# Changing a nanobody against RNA polymerase subunit sigma-70

The target is RNA polymerase subunit sigma-70 from Pseudidiomarina.

Target sequence: MMPDQTQQRYLQLQPHVPGARVLAEQLLNCSQRAADMVQDALEKALTTQHFPAREKTKAWFLQVVRNRCLDELRHLQRLTNDTDLAEPAAETWSAERQQQQNLVQRALAQLSAEQRDLLVLREFNDCSYADIAIIMGIPAGTVMSGLHRARLALRHKLQRQMGVDHEPTN

Starting nanobody, numbered sequentially like the target: QVQLQESGGGLVQAGGSLRLSCAASGSGYRFLDTGWYRQAPGKQRELVAVILFGLTVYADSVKGRFTISRDNAKNTVYLQMDSLRPEDTAVYYCNADVGGPGSRDYWGQGTQVTVSS

The predicted pose of the binder on its target:
Amino acid sequence: MMPDQTQQRYLQLQPHVPGARVLAEQLLNCSQRAADMVQDALEKALTTQHFPAREKTKAWFLQVVRNRCLDELRHLQRLTNDTDLAEPAAETWSAERQQQQNLVQRALAQLSAEQRDLLVLREFNDCSYADIAIIMGIPAGTVMSGLHRARLALRHKLQRQMGVDHEPTN
Amino acid sequence: QVQLQESGGGLVQAGGSLRLSCAASGSGYRFLDTGWYRQAPGKQRELVAVILFGLTVYADSVKGRFTISRDNAKNTVYLQMDSLRPEDTAVYYCNADVGGPGSRDYWGQGTQVTVSS
Repeated sequence: MMPDQTQQRYLQLQPHVPGARVLAEQLLNCSQRAADMVQDALEKALTTQHFPAREKTKAWFLQVVRNRCLDELRHLQRLTNDTDLAEPAAETWSAERQQQQNLVQRALAQLSAEQRDLLVLREFNDCSYADIAIIMGIPAGTVMSGLHRARLALRHKLQRQMGVDHEPTN
Repeated sequence: QVQLQESGGGLVQAGGSLRLSCAASGSGYRFLDTGWYRQAPGKQRELVAVILFGLTVYADSVKGRFTISRDNAKNTVYLQMDSLRPEDTAVYYCNADVGGPGSRDYWGQGTQVTVSS
């Protein structure tokens, strides 16, 4: 009945797709699954009867994407418990990328999933503390202290990775 | 997509300074992280300095001598290298990871820094 409504929603959501993709990639560690989850979230958003007000659209969409990713993780865990399910090696995210970016990616992998979520939502998606609290389902005070701890943890992990083979002489 | 172009390398005497620049071209992207790597002859590429989620982190071998910075208006990252030593001789590469579709990891072509004793 209203094709302009679908187009209007798409235009509101499109600016947030890159940030949603990064969030999904950090949760799933798989580019293809991340793309699939973001596409699923877009389809849900375009057809829902409860589309949010414009000023809440970013946080709502990121929450939909995050929840879809968490559902996928739970599904994969059930399959792993029932079968030896190996995740396919993503060509770009594969050994070649690991060889070229190993220190930074190893440091990020040593953070908890919650810490990576906080950093991606705050630093890449520019979400407010209040929005992050809603997206992650945690108290607003926890967001601020969690971000502080996540930043310190990341600094520590990076410094350790960078210093292993090249001790300073100064 | 995103293309990275380094500049500012060259030959310098020990104790001298250089400033490397890495300009990013391409629209619609923000850097998730940006950094400088170097590779000396016969050695593996090593991370020298990085800006990641607003944090700056340095390899121990360059702390206090090198400074990484970013000018968001010019979409450019810099490496200020002071008190240079012959051991800093290497090809320096900038690197950026962006949150756009497709490849997330981009490298420049490298710029030679040579520090003579």

All structures and binding outcomes here are computed from models of the complex, not measured.

Trial 1. L52W/F53D changes two binder CDR2 residues: L52 rests on target V104, L154 and L158, and F53 on target L108, L119, V120 and E123. The variant is predicted to bind far more loosely than the starting design. No reliable pose emerges. Tryptophan may be too bulky, and aspartate probably suits neither the hydrophobic patch nor acidic E123.

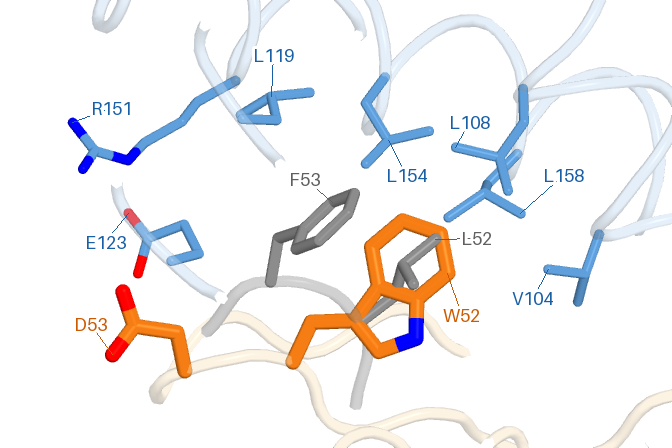
L52W/F53D is overlaid on the earlier pose near target V104, L119, E123 and L154, with old side chains gray, new ones orange and target residues blue. Dashes in these pictures mark polar contacts in a single prediction; the text counts only contacts that most of the models share.

Trial 2. In L55F/Y58M/G99L, binder L55 starts against target R151, L154 and R155, the Y58 backbone hydrogen-bonds to target Q159, and G99 in CDR3 grazes target P18, V22 and F124. When these changes enter the starting design, predicted binding weakens. The model cannot place the variant confidently, so the cause remains open.

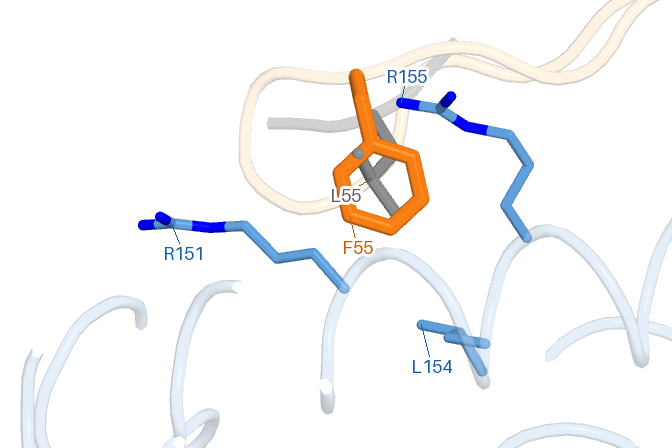
L55F is shown with target R151, L154 and R155.

Trial 3. L32F/V57G alters binder L32, which lies on target F124 from CDR1, and V57, which contacts target R155, L158, Q159 and M162. The pair is predicted to underperform the starting design by a wide margin. There is no dependable pose, but glycine plausibly gives up the packing along that target helix.

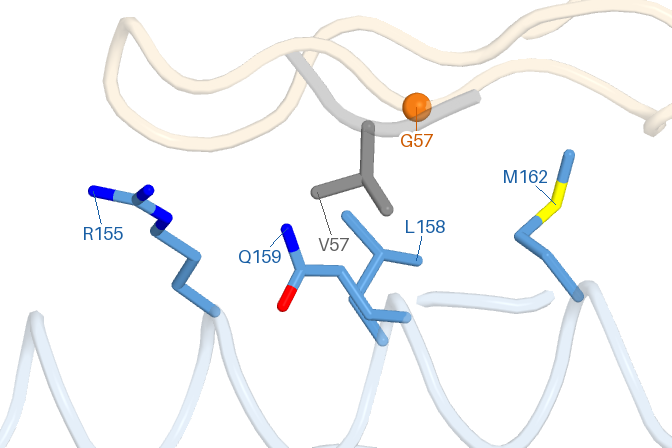
V57G is shown with target R155, L158, Q159 and M162.

Trial 4. R30D/L55G replaces binder L55, on the target's R151–R155 stretch, and R30, which packs against target F124, hydrogen-bonds to its backbone and forms a salt bridge with target D126. Computed binding strength is far lower than for the starting design. The pose is uncertain; aspartate would likely repel D126, while glycine removes a packing side chain.

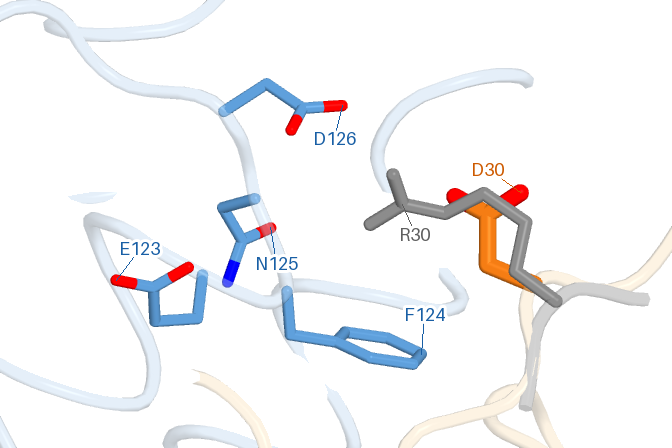
R30D is overlaid on the earlier pose beside target F124 and D126.

Trial 5. F53I/N95L changes binder F53, on the patch around target L119 and V120, and N95 in CDR3, which has no steady contact. The model reports severely impaired binding relative to the starting design, and no trustworthy pose. Isoleucine's branching near the backbone may fit poorly, though N95L could equally be responsible.

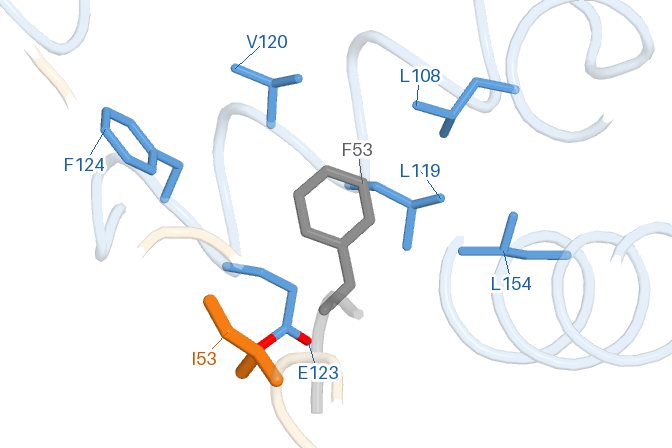
F53I is overlaid on the earlier pose among target L108, L119, V120 and E123.

Trial 6. L55F/R104A changes binder L55, against target R151, L154 and R155, and R104, a CDR3 residue with no stable partner. Binding is expected to be much looser than for the starting design. No pose is secure, but both variants containing F55 lose, hinting that the ring fits less well than leucine.

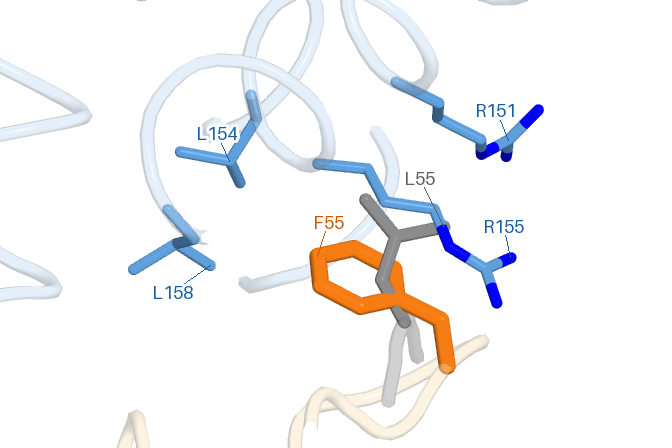
L55F appears beside target R151, L154, R155 and L158.

Trial 7. P101A/D105Q alters the binder's CDR3, where P101 has no steady contact and D105 leans on target Q101. With these changes in the starting design, predicted binding improves greatly, and the variant becomes the best design so far. The pose shifts: binder Q105 hydrogen-bonds to target N102, the binder G100 backbone to target E25 and Q26, and binder S103 to target S31. A101 only brushes the target, so removing proline may help by letting the loop settle, although the glutamine could matter as much.

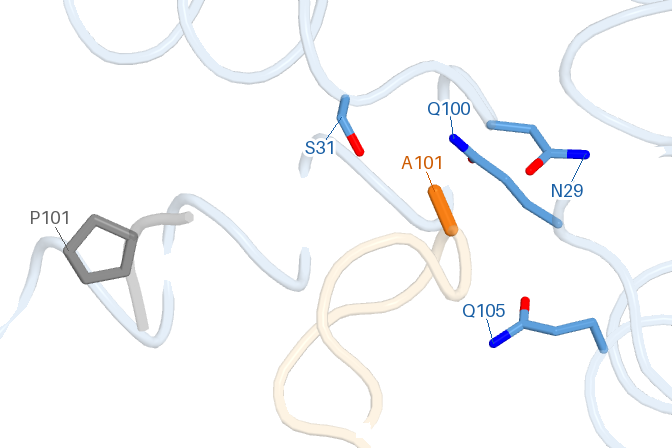
P101A is shown near target N29, S31, Q100 and Q105, with the old binder overlaid on the new pose.

Trial 8. L32Y/A101V/R104E changes two lightly touching binder residues and R104, which now forms a salt bridge with target E25 while lying against like-charged R21. The set is predicted to fall far short of the best design so far. Binder Y32 meets target F124, but E104 has no steady contact, and binder R30, G100 and S103 each lose a hydrogen bond. Reversing the charge opposite E25 is a plausible contributor.

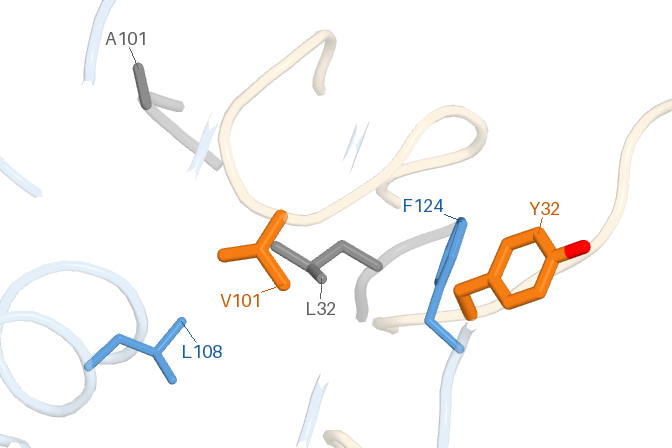
A101V and L32Y are shown with target L108 and F124, with the old binder overlaid on the new pose.

Trial 9. In D33S/F53L, binder D33 starts against target V104, while F53 contacts target L108, L119, V120, E123 and L154 and makes a backbone hydrogen bond to R151. Modelled binding strength is higher than for the best design so far, and both changes are kept. S33 still meets V104, L53 retains the first four of those partners, and binder A101 gains target N29, though some CDR2 packing disappears. Removing a charge beside valine may help, as may leucine's fit.

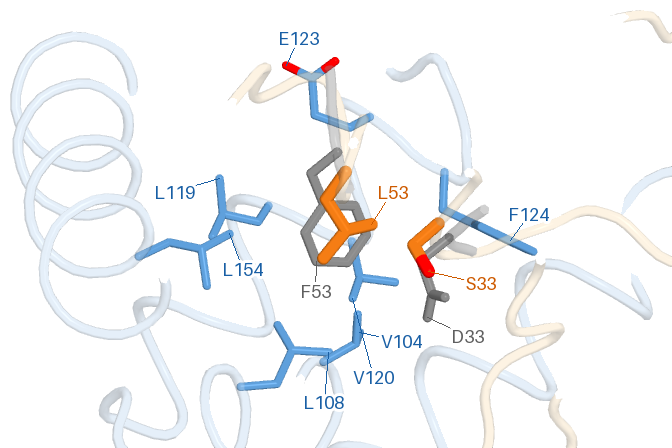
F53L and D33S are shown with target V104, L108, L119, V120 and E123.

Trial 10. L52Y/L55R replaces binder L52, on target V104 and L154, and L55, on target L154 and R155. The model indicates heavily impaired binding compared with the best design so far. It finds no convincing pose. Tyrosine may crowd the site, and arginine would bring positive charge near target R151 and R155.

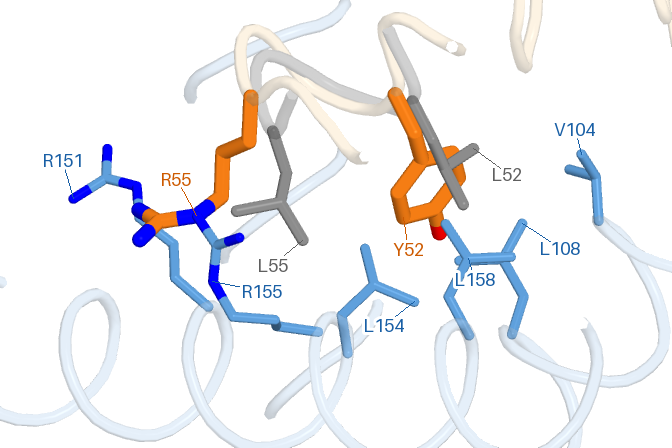
L52Y/L55R is overlaid on the earlier pose near target V104, R151, L154 and R155.

Trial 11. L53Y/G99A changes binder L53, on the patch around target L119, and G99, which skims target E25 and Q105. The variant is predicted to bind more loosely than the best design so far. Y53 adds target L154 and A99 reaches target F124, but the pose shifts and CDR3 loses its G100 bond to target E25 and its A101 contact with target N29. The extra packing apparently does not repay the disturbed loop.

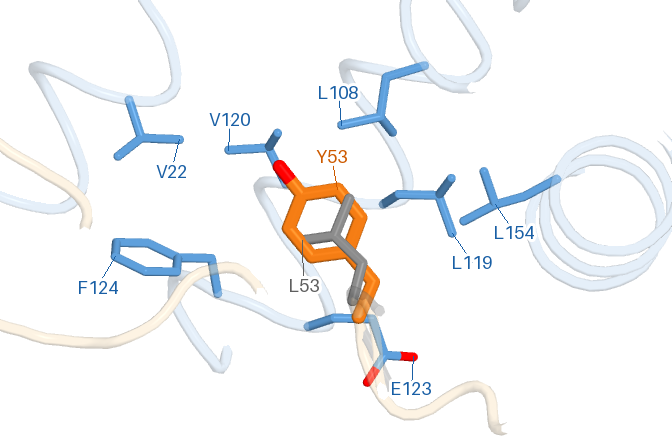
L53Y is shown among target L108, L119, V120, E123 and L154.

Trial 12. V50T/Q105S alters binder V50, in slight contact with target L158, and binder Q105, which rests on target N102. Introducing the pair into the best design so far weakens predicted binding. T50 keeps its slight contact, whereas S105 only grazes N102, suggesting that serine is too short; the added polarity at position 50 may also cost something.

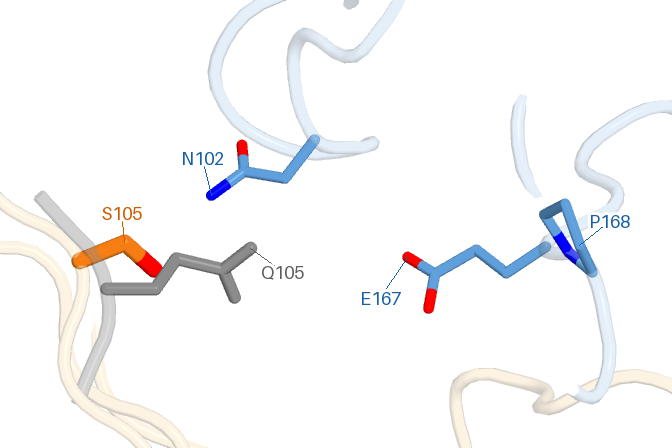
Binder Q105S is shown with target N102, E167 and P168.

Trial 13. F31V/G54A changes binder residues that only brush target F124 and E123, respectively. In the prediction, it greatly underperforms the best design so far. Neither new residue holds a contact, the pose moves, and the same CDR3 links to target E25 and N29 vanish as in trial 11. F31 and G54 may therefore support loop shape.

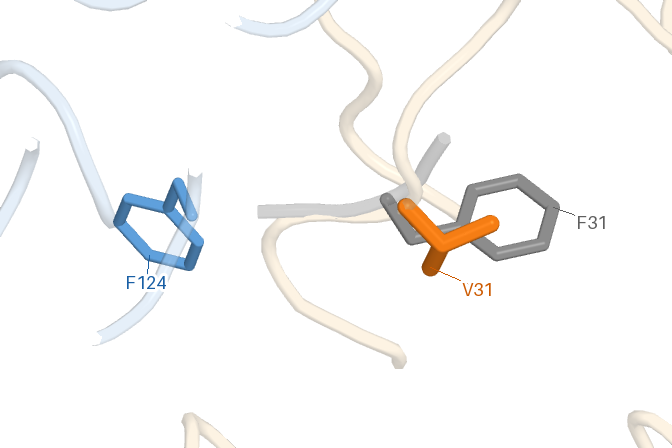
F31V is shown beside target F124.

Trial 14. In F31L/L32W/S103A, binder F31 and L32 start in light contact around target F124, and S103 now has no steady partner. Binding strength is computed to be lower than for the best design so far. W32 spreads across target Q26, L108, V120 and F124, while binder G100 loses its bond to target E25. That loss may outweigh the added packing, but the contacts do not settle it.

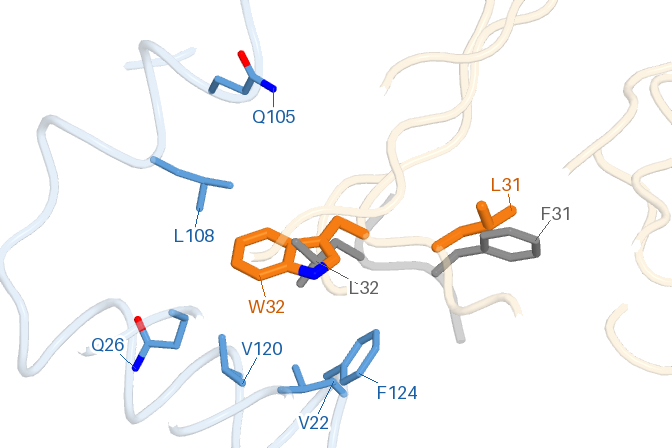
L32W and F31L are shown with target Q26, L108, V120 and F124.

Trial 15. R30Y/G54N/G99S replaces binder R30, the partner of target F124 and D126, and two glycines with only glancing contacts. The model gives sharply impaired binding against the best design so far. In a shifted pose, Y30 lies on target P18 and F124, N54 hydrogen-bonds to target E123, and S99 meets target V22. These gains probably cannot replace arginine's salt bridge and hydrogen bond.

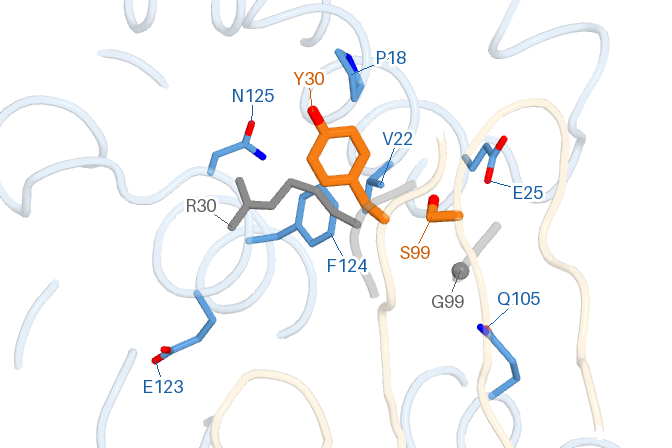
R30Y and G99S are shown with target P18, V22, E123 and F124.

Trial 16. L52V/D97S/S103L changes binder L52, on target V104 and L154, D97, which hydrogen-bonds to target N102, and the unengaged S103. The variant is predicted to bind more tightly than the best design so far, and all three changes are kept. V52 retains both partners, S97 lets go as binder N95 takes up N102, and binder L103 packs against target E25, N29 and C30. The binder G102 backbone also bonds to target Q105. A better seated CDR3 is the likely reason, though no change is isolated.

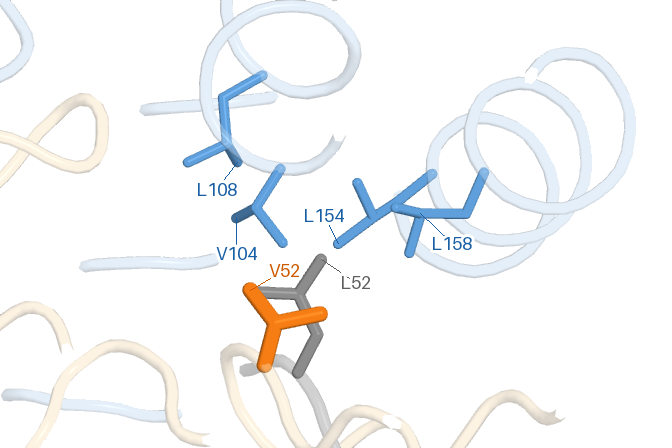
L52V is shown with target V104, L108, L154 and L158.

The best design overall comes from trial 16, carries D33S/L52V/F53L/D97S/P101A/S103L/D105Q, and is predicted to bind far better than the start, with a confidently modelled interface.

Final sequence: QVQLQESGGGLVQAGGSLRLSCAASGSGYRFLSTGWYRQAPGKQRELVAVIVLGLTVYADSVKGRFTISRDNAKNTVYLQMDSLRPEDTAVYYCNASVGGAGLRQYWGQGTQVTVSS

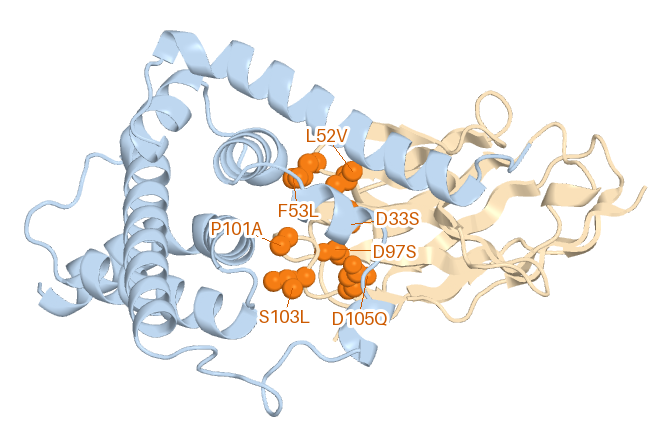
The final complex shows the target in pale blue and the binder in pale orange, with side chains that differ from the start as orange spheres.

The predictions favor a binder with aliphatic CDR2 side chains against the target's helices: valine or leucine at 52 on V104 and L154, leucine at 53 on L119 and V120, leucine at 55 on L154 and R155, and valine at 57 on L158. In CDR1, they favor arginine at 30 for target F124 and D126, leucine at 32 and serine at 33. Binder framework residues E46 and L47, never varied, add contacts with target H166, L103 and M162.

In CDR3, the favored binder offers backbone hydrogen bonds from G100 and G102, alanine at 101, leucine at 103, arginine at 104 opposite target E25, and amides at 95 and 105 for target N102. The predictions disfavor aromatics at binder positions 32, 52 and 55, charge at 53 or 55, glycine at 55 or 57, and replacement of R30, F31, G54, G99 or R104. Because every trial combines changes, each of these preferences remains an inference.